# Designing an antibody Fv against a clostridial nitrogen regulatory protein

The target was a nitrogen regulatory protein from Clostridia.

Target sequence (residues cited without a prefix): MKKLEIITRPEKLDIVKRILAKNEYSGMTVTAAMGCGHQKGVLKEFEQLNLDINLLPKIQIMTVVMDEDAEDIIQELQQQLSTGAVGDGKIFVSDVMDVIRIRTGERGEKTL

Starting Fv (heavy chain H: and light chain L:, each numbered sequentially): VH: DVQLQESGPSLVKPSQTLSLTCSVTGDKVTRRAWSWIRKFPGNRLEYMGFVNRKGFTEYNPSLKSRISITRDTSKNQYYLDLNSVTTEDTATYYCANLKKGYWGQGTLVTVSA VL: DIVLTQSPATLSVTPGNSVSLSCRASQSLNKSLHWYQQKSHESPRLLIKYASQLVSGIPSRFSGSGSGTDFTLSINSVETEDFGMYFCQQDFGIIDTFGGGTKLEIK

The predicted pose of the binder on its target:
């Protein structure tokens, strides 16, 4: 099993939701985040806090998919999220040993 | 290698139900979404619907309640039933997974009296 | 609901020349537009996925471009095996739709 942590622009959330749903993954966790990288933008609302922070609004979506689906989903995400511009974000991919459904105690790929 | 093979009657009378089987080899029917597509005379393609990995279905609204897609996980097959057919349902029917580009060879079904 | 309009309906070309086939969508698809080839008496073959991603095993003379509503399939230096029907297909919606097709034929 692979965990996908998708850092992207907030307006891309619906695209990520659609891609995961069409691949039959409905389990995701969405977190509001602030991120920086090579982009040079500064949000005006953070200027009022008198902070010298080079952060922009991002979202983080976390989901777990089966190994055999991971590469196809990653390619679809990369193709549909990419604008070619700095700030497009990243997808972090890691191995997941096990997933346990809290409600039932079920384990592994059948929980997805 | 994944292979899809359609089977069923080549001739169906109007008002009857068209029933087709797709046999899947090299993959499990529970592993992916599987679709039915048809090609009319004149080369127009129509997506009919799918059964997903969890057994849920979605259908082309143009076919409304006439269509049913089901599967048998023990036989590794999925099925098309199209009710109340007319001569306008004459087409080549394909089972497919469009995301992977898997297609059966297609089976011509003629609807005539 | 999502209509794909392909043009031209027929394209006659001498082998060795290059061609471009158009597909226009009735709404934005982002990059959820795919290209198929179908030769006589064969099943459709996927050429390009997500507007521009060449499928493994497809010759590099095929390329795709576009995003949103306007998409193009290009064939550089058409070969005799390239003649046949070409369809665009969208999976942006819940139910897929196909374009009406472009017939590529020998001049």

All structures and binding effects described here were computed, and none was measured experimentally.

## Candidate 1

As a result of L:Y50→Q + L:D91→Q + L:F92→D, predicted affinity fell. L:Y50 in CDR-L2 had hydrogen-bonded to E76 and rested against Q79, while in CDR-L3, L:D91 had contacted K22 and L:F92 had lain against R18. No reliable pose emerged, so losing two aromatic rings was only a possible cause.

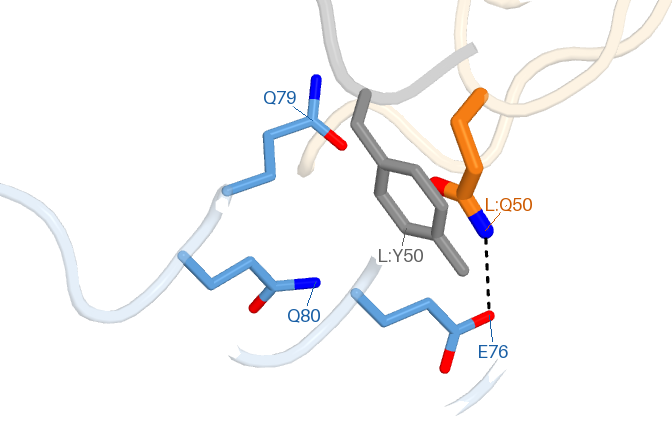
L:Y50→Q near E76, Q79 and Q80, with the old side chain gray, the new one orange and target residues blue. Dashes in these pictures mark polar contacts in a single prediction; the description keeps to bonds found in a majority of the models.

## Candidate 2

With H:R31→F + H:R53→L + L:D91→E, the target was expected to be held more weakly. The arginines, in CDR-H1 and CDR-H2, had formed salt bridges with E68 and E24 respectively. Hydrophobic replacements probably suited this acidic patch poorly, although the pose was too uncertain to confirm that.

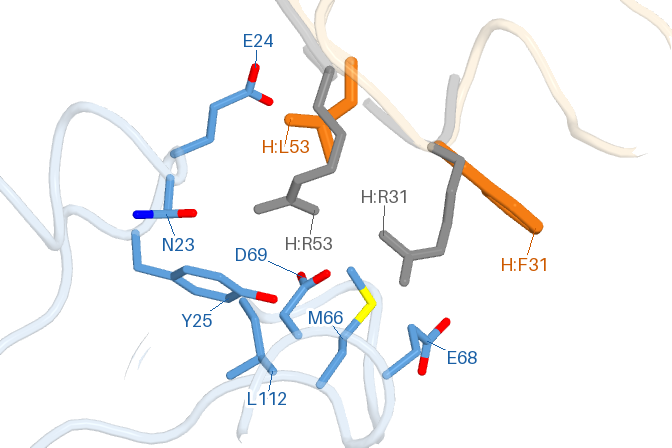
H:R53→L and H:R31→F, overlaid on the earlier pose near E24, M66, E68 and D69.

## Candidate 3

L:G93→A left modelled binding about level with the best design so far. This CDR-L3 position lost its backbone hydrogen bond to K22, but L:D91 gained a salt bridge to the same lysine, perhaps compensating. The starting design was kept.

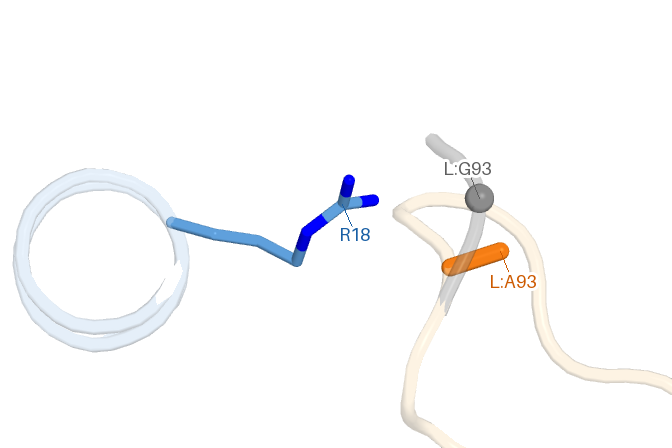
L:G93→A near R18.

## Candidate 4

H:N52→Q + L:F92→D was expected to lower affinity. H:N52 had sat against E24, and L:F92 against R18. Aspartate might have paired with that arginine, but the complex could not be modelled reliably, and neither mutation could be blamed alone.

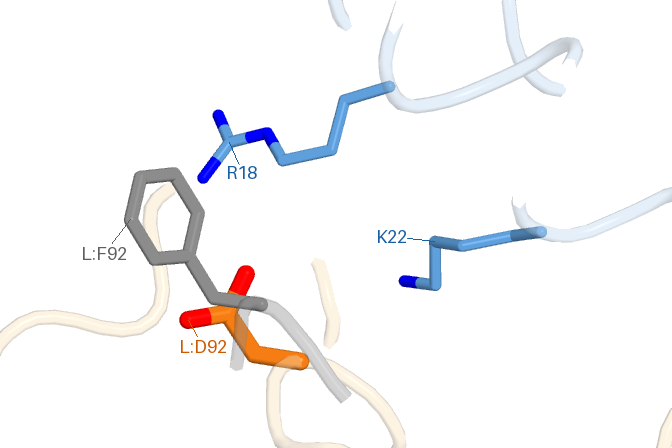
L:F92→D near R18 and K22.

## Candidate 5

Following L:Y50→S + L:G93→W, predicted affinity decreased, and the pose was uncertain. Serine was probably too short to cover E76 and Q79 as tyrosine had. Tryptophan may also have crowded the spot where the glycine backbone had bonded to K22.

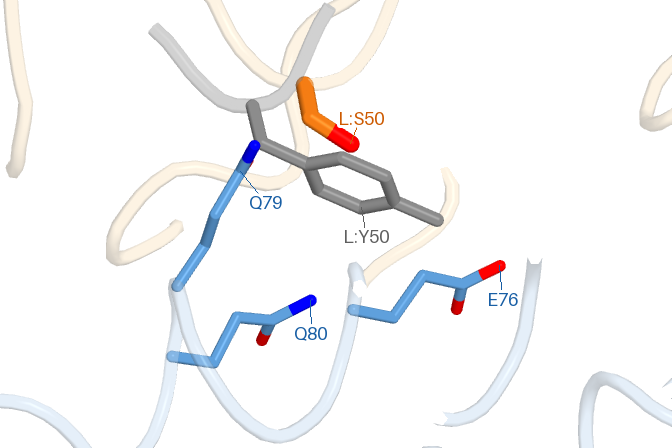
L:Y50→S near E76, Q79 and Q80.

## Candidate 6

With L:K31→D + L:K49→R, a weaker hold on the target was predicted. L:K31 in CDR-L1 had donated a hydrogen bond to the Q79 backbone, which aspartate could not do. The framework residue L:K49 had only grazed Q75. No dependable pose showed the new contacts.

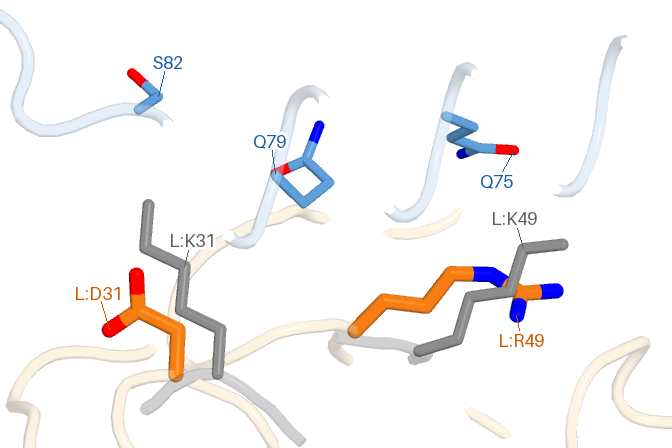
L:K31→D and L:K49→R near Q75, Q79 and S82.

## Candidate 7

H:R53→K + L:N30→I raised modelled binding above the best design so far. H:K53 traded the arginine's salt bridge with E24 for one with D69 and bonded to the N23 backbone, while H:N52 gained a hydrogen bond to E24. In CDR-L1, L:I30 settled against I15 and Q80, which asparagine had scarcely reached. Charge pairing and nonpolar contact could both have helped, and both mutations were carried forward.

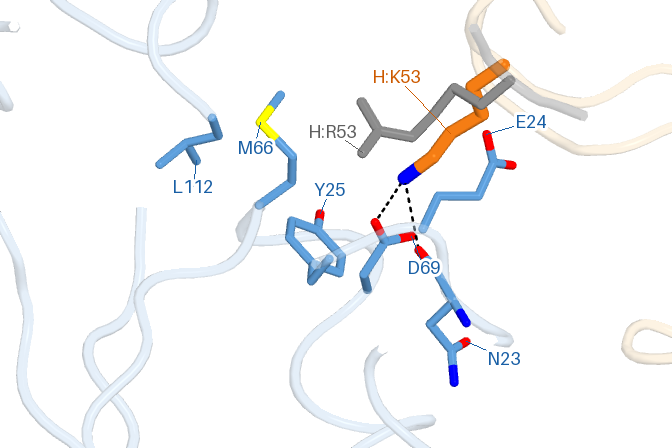
H:R53→K near N23, E24, M66 and D69.

## Candidate 8

L:S32→K was expected to lower affinity sharply. The serine had hydrogen-bonded to Q80, and its replacement gave no reliable pose. A long, positive side chain may have been too bulky here, or repelled by nearby K22.

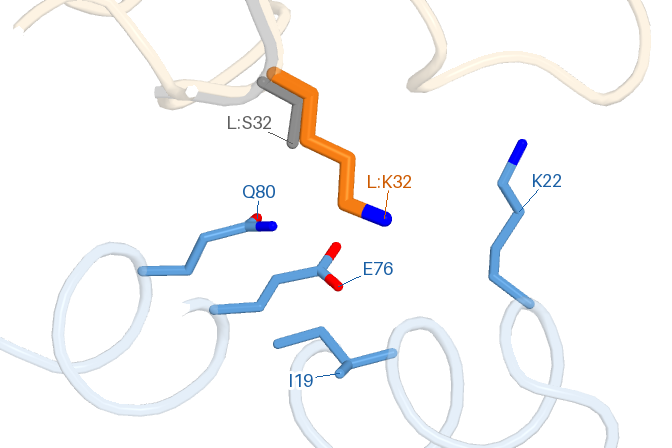
L:S32→K, overlaid on the earlier pose near I19, K22, E76 and Q80.

## Candidate 9

As a result of L:K31→H + L:S32→N + L:D91→G, predicted affinity rose. L:H31 lay against Q79 and bonded to its backbone, where the lysine had by then made little contact. L:N32 hydrogen-bonded to E76, and the backbones of L:L29, L:H31 and L:N32 all bonded to Q80. L:G91 kept the backbone bond to K22 while removing a negative charge close to E76.

These gains apparently outweighed the loss of the H:K53 bond to N23 and the L:Q53 contact with Q75. All three mutations were kept, with their individual shares unknown.

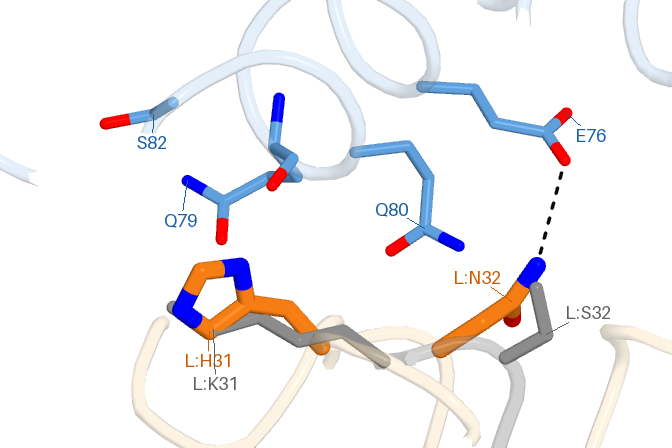
L:K31→H and L:S32→N near E76, Q79, Q80 and S82.

## Candidate 10

With the reversion L:I30→N, the target was expected to be held far more weakly. Asparagine bonded to the Q80 backbone but gave up the packing against I15 and Q80. The bonds from L:L29 to Q80 and L:K49 to Q75 also disappeared. This single mutation suggested that nonpolar contact here was worth more than a new hydrogen bond.

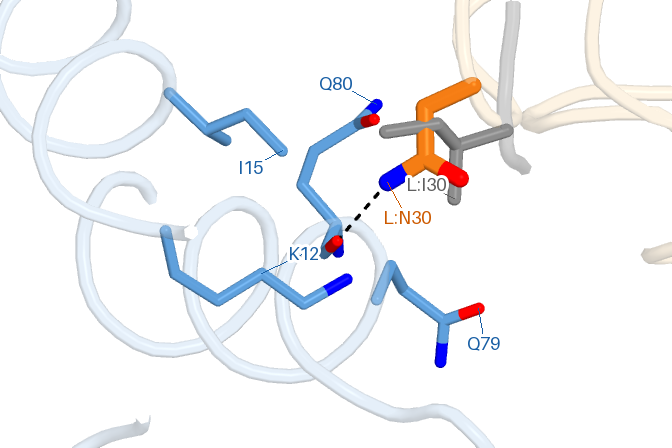
L:I30→N near K12, I15, Q79 and Q80.

## Candidate 11

H:K54→R + L:L29→I put modelled binding far below the best design so far. Both old residues had bonded through their backbones, H:K54 to E24 and L:L29 to Q80. No trustworthy pose was found, and those contacts did not explain why such conservative changes cost so much.

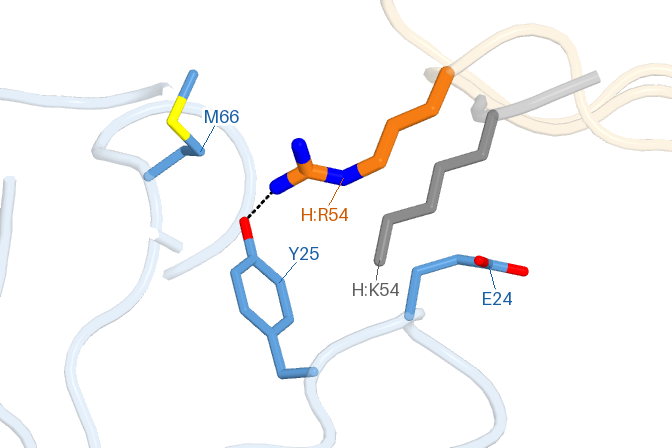
H:K54→R near E24, Y25 and M66.

## Candidate 12

L:N32→H + L:Y50→L was expected to reduce affinity greatly. The Fv adopted a different pose, with L:H32 contacting D72 and Q75 instead of E76 and Q80. L:L50 only brushed D72, whereas tyrosine had covered Q75, E76 and Q79. Either change might have unseated the light chain from this helical face.

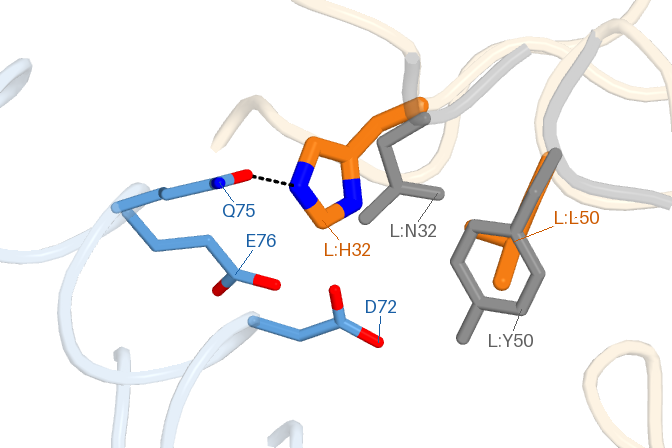
L:N32→H and L:Y50→L near D72, Q75 and E76, with the old binder overlaid on the new pose.

## Candidate 13

Following L:H31→R + L:Q53→L, predicted affinity increased. L:R31 kept the histidine's contacts and added a hydrogen bond to the backbone of S82, in a target loop. Arginine's length and multiple donors plausibly suited those carbonyls. In CDR-L2, L:L53 lay against both Q75 and Q79, where glutamine had covered only Q79. The pair was carried forward.

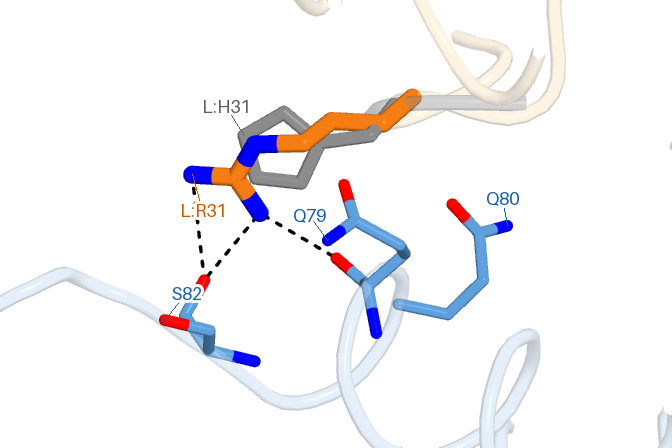
L:H31→R near Q79, Q80 and S82.

## Candidate 14

With L:N32→R + L:I94→Q, a much weaker hold was predicted, with no reliable pose. L:N32 had bonded to E76 and Q80, whereas L:I94 had hardly touched K22. Together with the earlier lysine result, this pointed to a long cation at L:32 as the likelier problem.

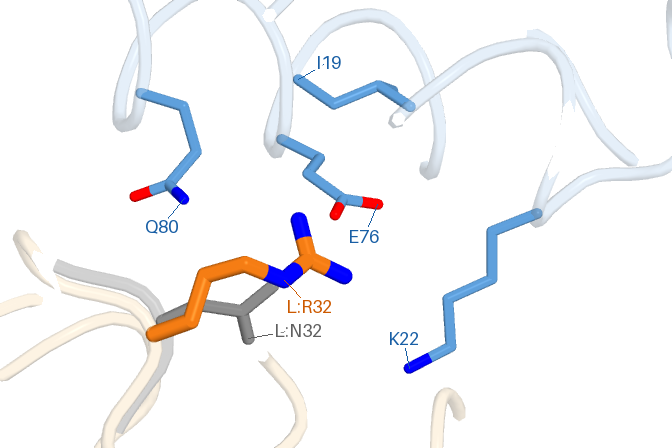
L:N32→R, overlaid on the earlier pose near I19, K22, E76 and Q80.

## Candidate 15

L:R31→D + L:N32→S left modelled binding far below the best design so far, and the pose was uncertain. Aspartate could not replace arginine's hydrogen bonds to the Q79 and S82 backbones. Serine had been tolerated in the starting design but was probably too short to reach E76.

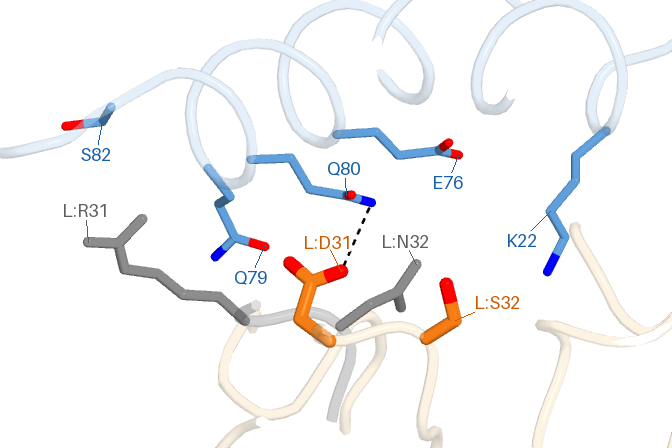
L:R31→D and L:N32→S near K22, E76, Q79, Q80 and S82.

## Candidate 16

L:N32→T + L:L53→F was expected to lower affinity steeply. L:F53 covered the same glutamines as leucine. L:T32 bonded to Q80 but not E76, which L:Y50 picked up. Meanwhile L:L29 lost its bond to Q80, and L:R31 its bonds to Q79 and Q80. Disruption of the CDR-L1 network seemed the likeliest cause.

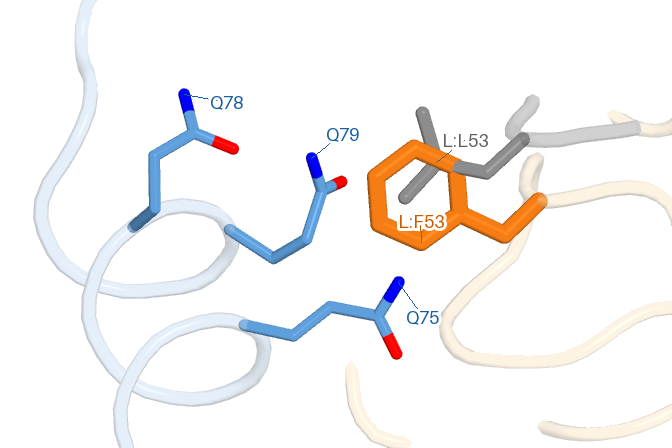
L:L53→F near Q75, Q78 and Q79.

## Candidate 17

As a result of L:F92→W, predicted affinity increased. Phenylalanine had rested only on R18. The larger indole spread across I15, R18, I19 and Q80, and the residue's backbone bonded to R18. Fuller coverage of this partly nonpolar patch probably explained the gain, and the mutation was kept.

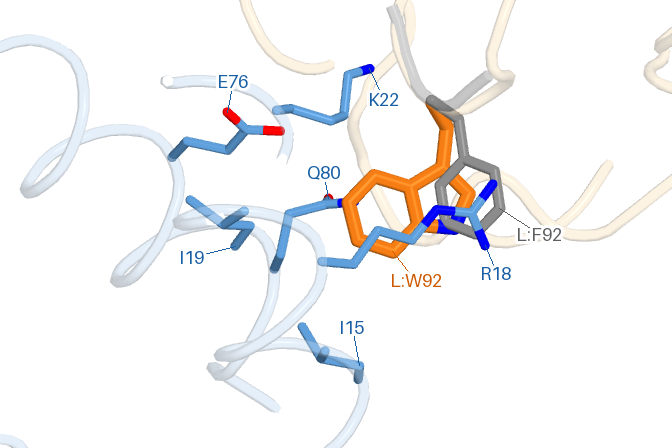
L:F92→W near I15, R18, I19, K22 and Q80.

## Final design

Candidate 17 was the best overall, with a confidently modelled interface and far stronger predicted binding than the start. It carried H:R53→K + L:N30→I + L:K31→R + L:S32→N + L:Q53→L + L:D91→G + L:F92→W.

Final sequence: VH: DVQLQESGPSLVKPSQTLSLTCSVTGDKVTRRAWSWIRKFPGNRLEYMGFVNKKGFTEYNPSLKSRISITRDTSKNQYYLDLNSVTTEDTATYYCANLKKGYWGQGTLVTVSA VL: DIVLTQSPATLSVTPGNSVSLSCRASQSLIRNLHWYQQKSHESPRLLIKYASLLVSGIPSRFSGSGSGTDFTLSINSVETEDFGMYFCQQGWGIIDTFGGGTKLEIK

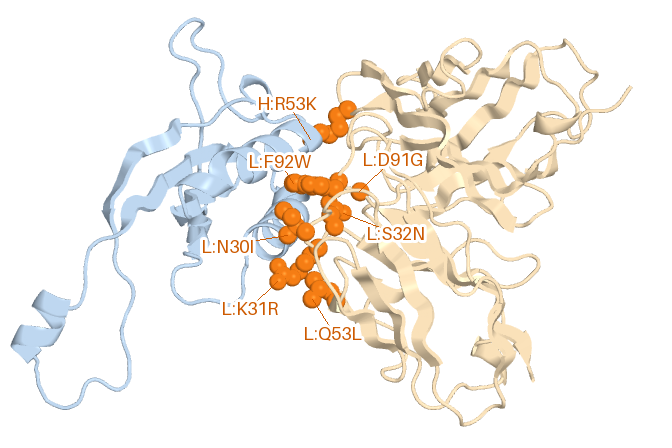
The final complex, with the target pale blue, the binder pale orange and side chains differing from the start as orange spheres.

## What the predictions favored

The clearest preference, supported by single mutations, was for nonpolar bulk around I15: isoleucine at L:30, and tryptophan at L:92 reaching R18 and I19 as well.

Along Q75 to S82, the predictions favored a long hydrogen-bond donor at L:31, asparagine at L:32, and tyrosine at L:50 and leucine at L:53 for packing. CDR-L1 backbone bonds anchored Q80, and glycines at L:91 and L:93 bonded to K22. On the heavy chain, positive residues H:R31, H:K53 and H:K100 paired with E68, D69 and D72, while CDR-H2 hydrogen-bonded to E24.

The predictions argued against asparagine at L:30 and long cations at L:32. Aspartate at L:31 or L:92, smaller residues at L:50 and hydrophobic replacements for the heavy-chain arginines also looked unfavorable, although these were tested only alongside other mutations.